# Designing a minibinder against the endoribonuclease YbeY

A glutamate on one strand of YbeY, an endoribonuclease from Eubacteriales, sits where the second and third helices of a 93-residue minibinder converge. Around it lie more acidic side chains, an aromatic ring and leucine-bearing loops. All structures and binding outcomes here are computational predictions, not experimental measurements.

Target sequence: MLEIYNADKESEKLIKKVYKAALKYFSQKDIFEVEIEIVDKDEIQSINKEARGVDAVTDVLSFPNLEIRKNLPVKKSDFPLDVDPDSGKLLLGETVMCMDKILEQSEEFGTTPEREAGYLFLHSLLHLFGYDHMEDDEKAEMREKEEEILKTIGLSR

Starting binder: QFDYSLLDFSQFEGASPLIDAIIKRIKALIAKRNNLRPLAQEIKRGVFELEALAHDEPGEAAAAFLAEKRILVQNNYRRDMKEIRKERQRRNQ

Structure prediction before any mutation:
Amino acid sequence: MLEIYNADKESEKLIKKVYKAALKYFSQKDIFEVEIEIVDKDEIQSINKEARGVDAVTDVLSFPNLEIRKNLPVKKSDFPLDVDPDSGKLLLGETVMCMDKILEQSEEFGTTPEREAGYLFLHSLLHLFGYDHMEDDEKAEMREKEEEILKTIGLSR
Amino acid sequence: QFDYSLLDFSQFEGASPLIDAIIKRIKALIAKRNNLRPLAQEIKRGVFELEALAHDEPGEAAAAFLAEKRILVQNNYRRDMKEIRKERQRRNQ
Repeated sequence: MLEIYNADKESEKLIKKVYKAALKYFSQKDIFEVEIEIVDKDEIQSINKEARGVDAVTDVLSFPNLEIRKNLPVKKSDFPLDVDPDSGKLLLGETVMCMDKILEQSEEFGTTPEREAGYLFLHSLLHLFGYDHMEDDEKAEMREKEEEILKTIGLSR
Repeated sequence: QFDYSLLDFSQFEGASPLIDAIIKRIKALIAKRNNLRPLAQEIKRGVFELEALAHDEPGEAAAAFLAEKRILVQNNYRRDMKEIRKERQRRNQ
């Protein structure tokens, strides 16, 4: 389940499509609550400075809530203390996106805004699932998963 | 807004240098009074680190106590963020 704030209809449709494709790829039941907020450049710069010590505009920030230490799929029973009593779901975490920055990057890279935003949200979502890595071989594997997922929804090159 | 200074970890002070360092970091975050999202997320992570260590010693009851504090931080953060987001919506439309 996605809680999406301050997104237009096209962005909301894109985020929902990417989320469903990622769950299908991992054979993962939708047991999660994910919060996504679209913010302007000033706000994401402030968040980036306070959270990461980087006083700069960025495209996306990710805030995991679960400590997922195994590959998907996972079950609610794996996290008995993290189930939200109101929704009955696991709070996976939050994604903050700056669409103005994403648009600028798509123009810079010669990609579509839809492809760029879809990729960046998917990248954030994999970090929320615990696929956040420092080693080069793991980064390459993660990029391969991202491209496979995007291909299933027509957002590959 | 939730008063994070109500979080009390004094029962764990002196247990080990690692635990003391984590508690010191959490207290510094609370004193800083940063933006709500970075503040809550970093406090929550610090409490989770304490929870993980508490499973080894003093045990499951201490880990459960710390898990309750982590959940308290998360629930109050979500409540406060919902109010902030509603206020932004009123101003914009």

That glutamate is the target's E94. Each variant mutates the working design, the best binder so far, and is compared with it.

## The binder's loop and the surface around target E94

The first variant is N35Q. In a binder loop, N35 hydrogen-bonds to target S46 and rests against target E50. The calculation disfavors the mutation and finds no reliable pose. Glutamine keeps the amide, but its extra methylene may carry that group past the serine.

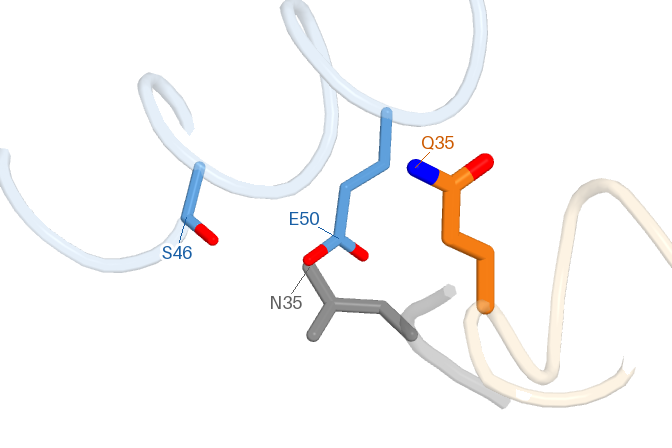
N35Q beside target S46 and E50, with the old side chain gray, the new one orange and target residues blue. Each close-up shows one of several predicted models, with close polar atoms joined by dashes; only those that persist from model to model count as bonds in the text.

R37K alters a helix 2 arginine that forms salt bridges with target E37 and E94 and lies against target F63 and V96. Predicted affinity is lower, and the binder's placement is uncertain. Charge alone seems insufficient, perhaps because lysine lacks arginine's flat, hydrogen-bonding guanidinium group.

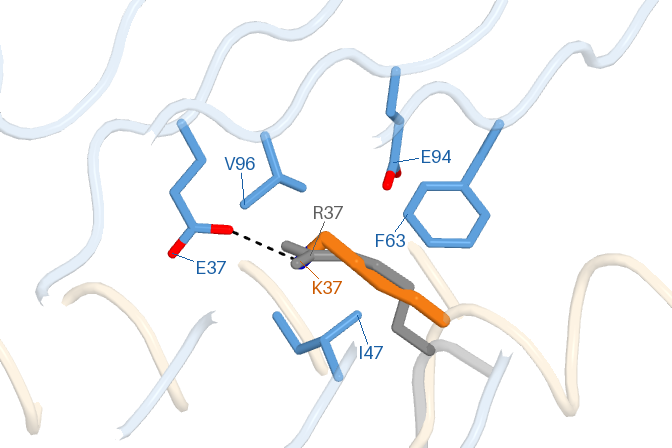
R37K with target E37, I47, F63, E94 and V96.

Q41M+Q74N changes both helices. Binder Q41 touches target F63 and hydrogen-bonds to E94, while binder Q74, on helix 3, contacts target L91. The pair is disfavored by the calculation, with no dependable pose. Methionine gives up an amide and asparagine shortens the reach, so either could be responsible.

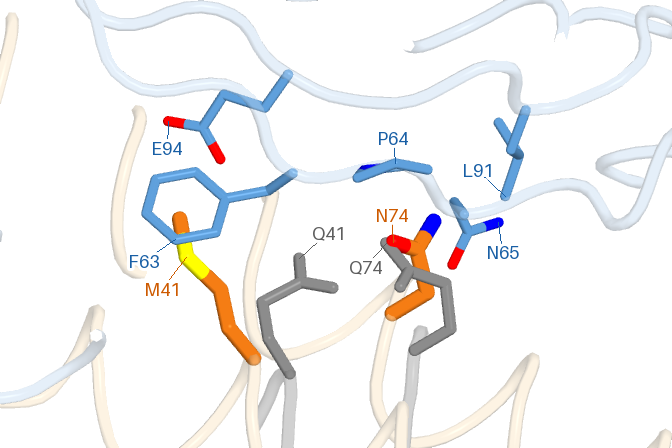
Q41M+Q74N with target F63, P64, N65, L91 and E94.

R37N+A67V replaces the arginine lying across target F63 and a helix 3 alanine that meets target L81. Predicted affinity is much lower, and no trustworthy complex emerges. Losing arginine's length and charge is a plausible cause, though the valine may contribute.

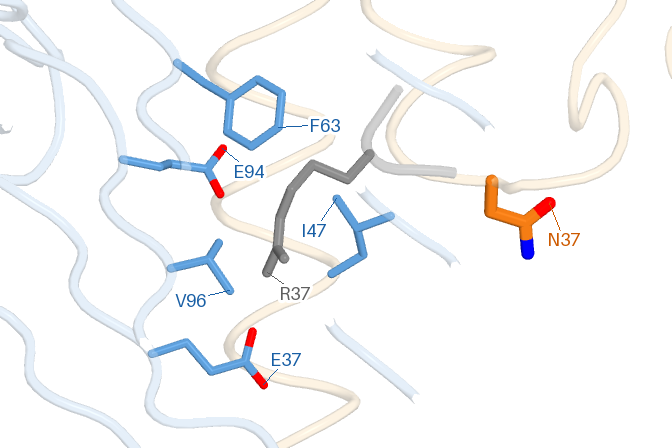
R37N, with the variant overlaid on the earlier design's pose, near target E37, I47, F63, E94 and V96.

N35Y returns to the loop asparagine beside target S46 and E50. The calculation strongly disfavors it and cannot place the binder securely. As with glutamine, a larger side chain may fit this spot poorly.

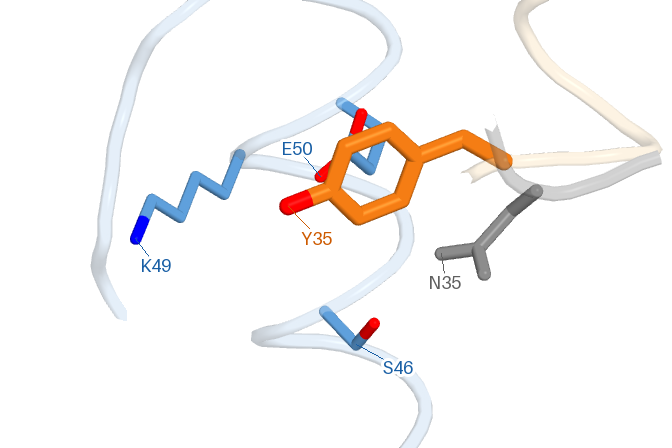
N35Y, with the variant overlaid on the earlier design's pose, near target S46, K49 and E50.

N35V+Y77E changes that same asparagine and a helix 3 tyrosine that both leans on and hydrogen-bonds to target E94. The result is a far lower predicted affinity, with the pose unresolved. Valine cannot replace the side-chain hydrogen bond to target S46, and glutamate brings negative charge toward an acid. This variant alone cannot separate the effects.

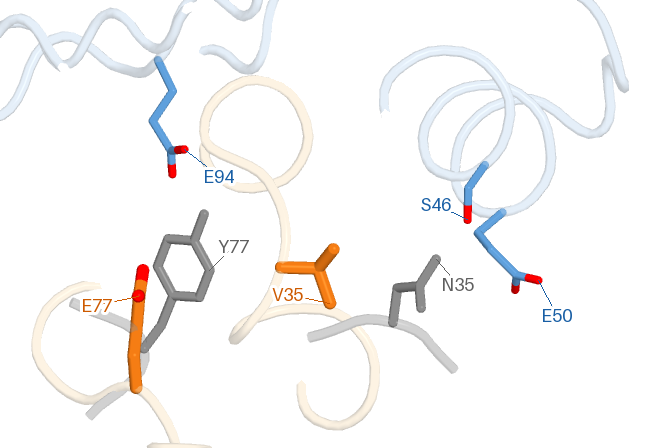
N35V+Y77E, with the variant overlaid on the earlier design's pose, near target S46, E50 and E94.

Y77E on its own isolates the tyrosine's contact with target E94. Predicted affinity is lower, though by less than for the pair, which suggests that N35V adds a penalty. The pose remains uncertain, but losing the ring and hydroxyl, along with charge repulsion, could explain the drop.

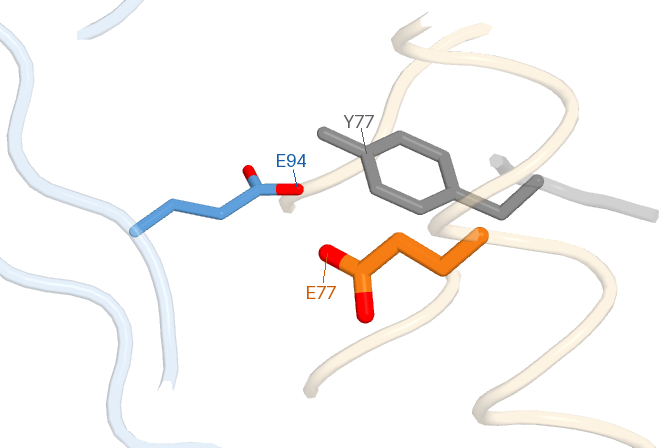
Y77E beside target E94.

E42R+Y77M combines another replacement of that tyrosine with a charge reversal on helix 2, where binder E42 only grazes target A51. This variant is heavily disfavored by the calculation and has no convincing pose. Methionine, like glutamate, lacks the aromatic ring and hydroxyl, but E42R could share the blame.

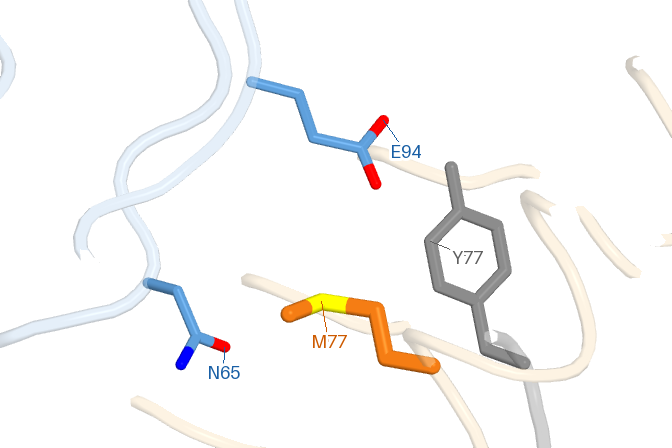
Y77M with target N65 and E94.

## Along helix 3

R78G removes a side chain that forms salt bridges with target E3, E33, E35 and D84 and touches L91. Predicted affinity falls sharply, and the binder has no well-defined placement. Glycine probably costs both the pairing with this acidic cluster and some helix stability.

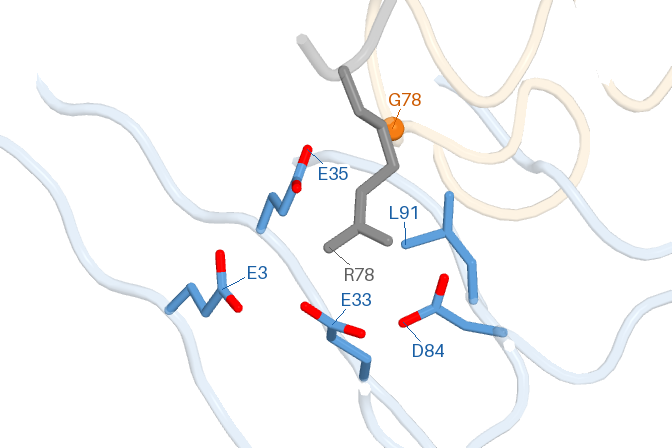
R78G, with the variant overlaid on the earlier design's pose, near target E3, E33, E35, D84 and L91.

A61K changes a helix 3 alanine with no consistent target contact. The calculation favors it, and it becomes the working design. The lysine makes no lasting contact either, yet the interface shifts. Binder V47 now meets target L81, binder N75 meets target P85, and binder K82 pairs with target E3. Meanwhile, binder R37 loses its salt bridge to target E94, binder R88 loses its bridge to target E43, and binder P38 leaves target A51. Added positive charge may suit this acidic target, but no direct contact explains the gain.

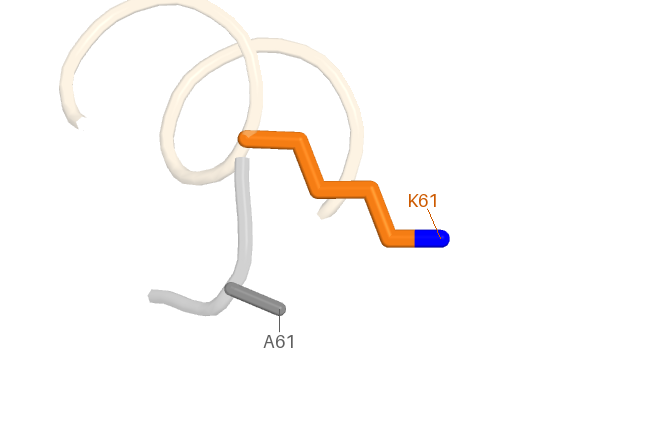
A61K, with the old binder overlaid on the new pose and no target residue near enough to draw.

Q89N, made on the A61K design, shortens a glutamine late in helix 3 that rests on target N6 and hydrogen-bonds to its backbone. Predicted affinity is far lower, with no reliable pose. The shorter amide may fail to reach that backbone.

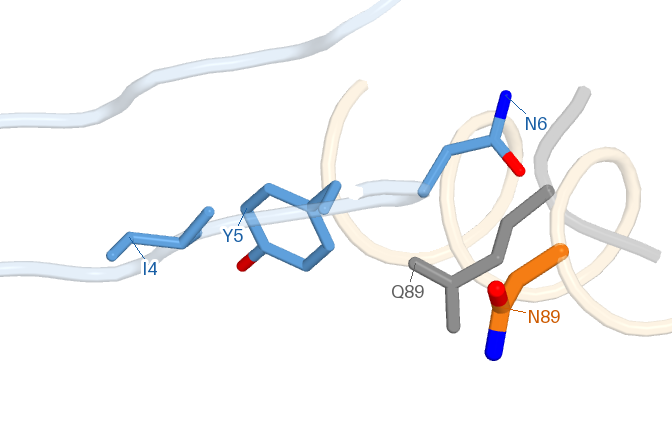
Q89N with target I4, Y5 and N6.

## Target F63 and the loop at L81 and D82

R37I replaces the helix 2 arginine, whose contact in the working design is now with target F63. The calculation strongly disfavors this mutation and leaves the binding arrangement unsettled. Together with the lysine and asparagine variants, this suggests that arginine's long reach and flat tip matter, even without a salt bridge.

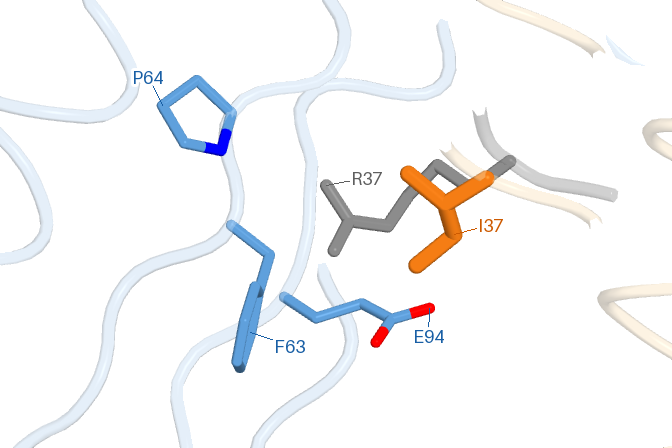
R37I with target F63, P64 and E94.

R70K changes a helix 3 arginine that hydrogen-bonds to the backbone of target L81 and forms a salt bridge with D82. Predicted affinity is higher, so the mutation joins A61K in the working design. Lysine keeps both interactions, and binder Q41 gains a hydrogen bond to target N65. A slimmer side chain may let the interface settle differently, though the unchanged local contacts leave the cause open.

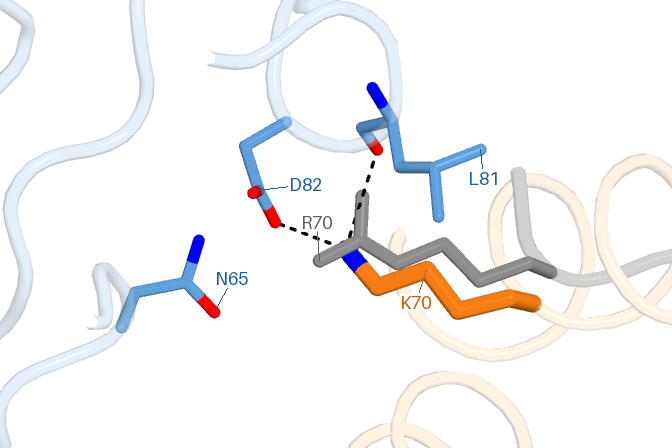
R70K with target N65, L81 and D82.

K70Y+N76Q replaces that lysine, with its links to target L81 and D82, and a helix 3 asparagine that has no regular target contact. The pair is favored by the calculation, and both mutations are carried forward. Binder Y70 lies against target L81 and D82 and hydrogen-bonds to D82, while binder Q76 still has no steady partner. Binder Q74 trades its contact with target L91 for a hydrogen bond to N65, and binder R78 loses its bridge to target E35. Tyrosine's broad ring plausibly suits the leucine while its hydroxyl serves the aspartate. However, glutamine is generally a better helix former than asparagine, so neither mutation can take sole credit.

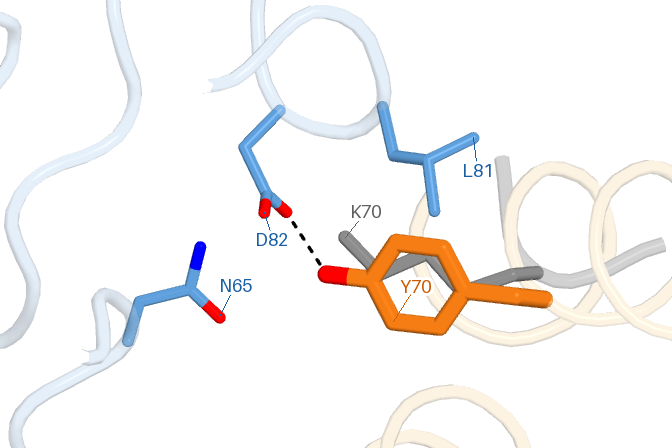
K70Y with target N65, L81 and D82.

## Target L81 and the acidic strands

A67V+R85V makes two changes on helix 3. Binder A67 now just brushes target L81, whereas binder R85 lies against target Y5, E35 and E37 and forms salt bridges with E35, E37 and E94. Predicted affinity is much lower. Binder V67 does contact target L81, and binder V85 still touches target Y5 and E37, but the salt bridges from position 85 are gone. Binder R78 regains target E35, while binder Y70 stops packing against target D82 and binder Q89 loses target N6. The missing arginine is a likely cause, although A67V is never tested alone and occurs only in strongly disfavored variants.

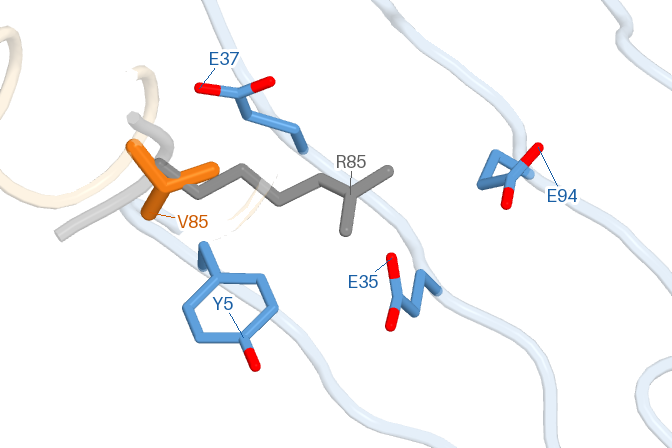
R85V with target Y5, E35, E37 and E94.

## What the site asks of a binder

The best design overall carries A61K+R70Y+N76Q. Its predicted affinity is far higher than that of the starting binder, and its interface is modelled with confidence.

Final binder: QFDYSLLDFSQFEGASPLIDAIIKRIKALIAKRNNLRPLAQEIKRGVFELEALAHDEPGEKAAAFLAEKYILVQNQYRRDMKEIRKERQRRNQ

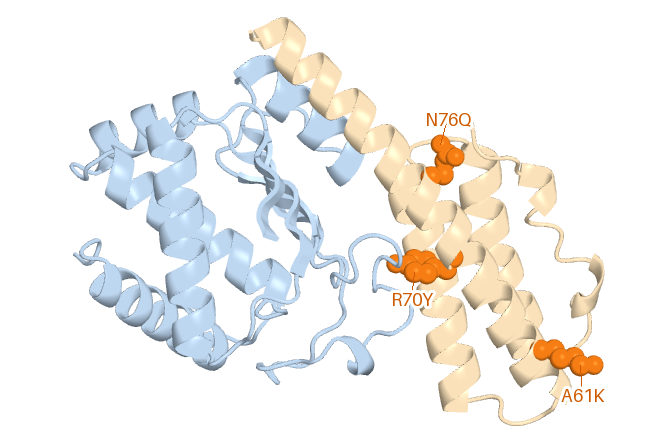
The final complex, with the target pale blue, the binder pale orange and side chains that differ from the start as orange spheres.

The predictions favor long, positive side chains facing the target's acids. Binder R78 pairs with target E33 and D84, binder R85 with target E35, E37 and E94, and binder R88 with target E37. Target E94 also takes a hydrogen bond from binder Y77. Arginine is preferred at binder position 37, where it ends up against target F63 and hydrogen-bonded to the backbone of P64.

The target's loops suit a mixture of packing and hydrogen bonding. Binder K44, V47 and Y70 gather around target L81, with the lysine and tyrosine also engaging D82. Binder Q41 and Q74 offer amides to target N65, and binder Q89 reaches the backbone of target N6. Away from direct contact, lysine is favored over alanine at binder position 61.

The predictions argue against stripping the arginines from the acidic strands, placing an acid opposite target E94, or shortening binder Q89. They also favor keeping binder N35, although it is not among the final contacts. Even conservative swaps need checking by position, since arginine to lysine is disfavored by the calculation at binder position 37 and favored at 70.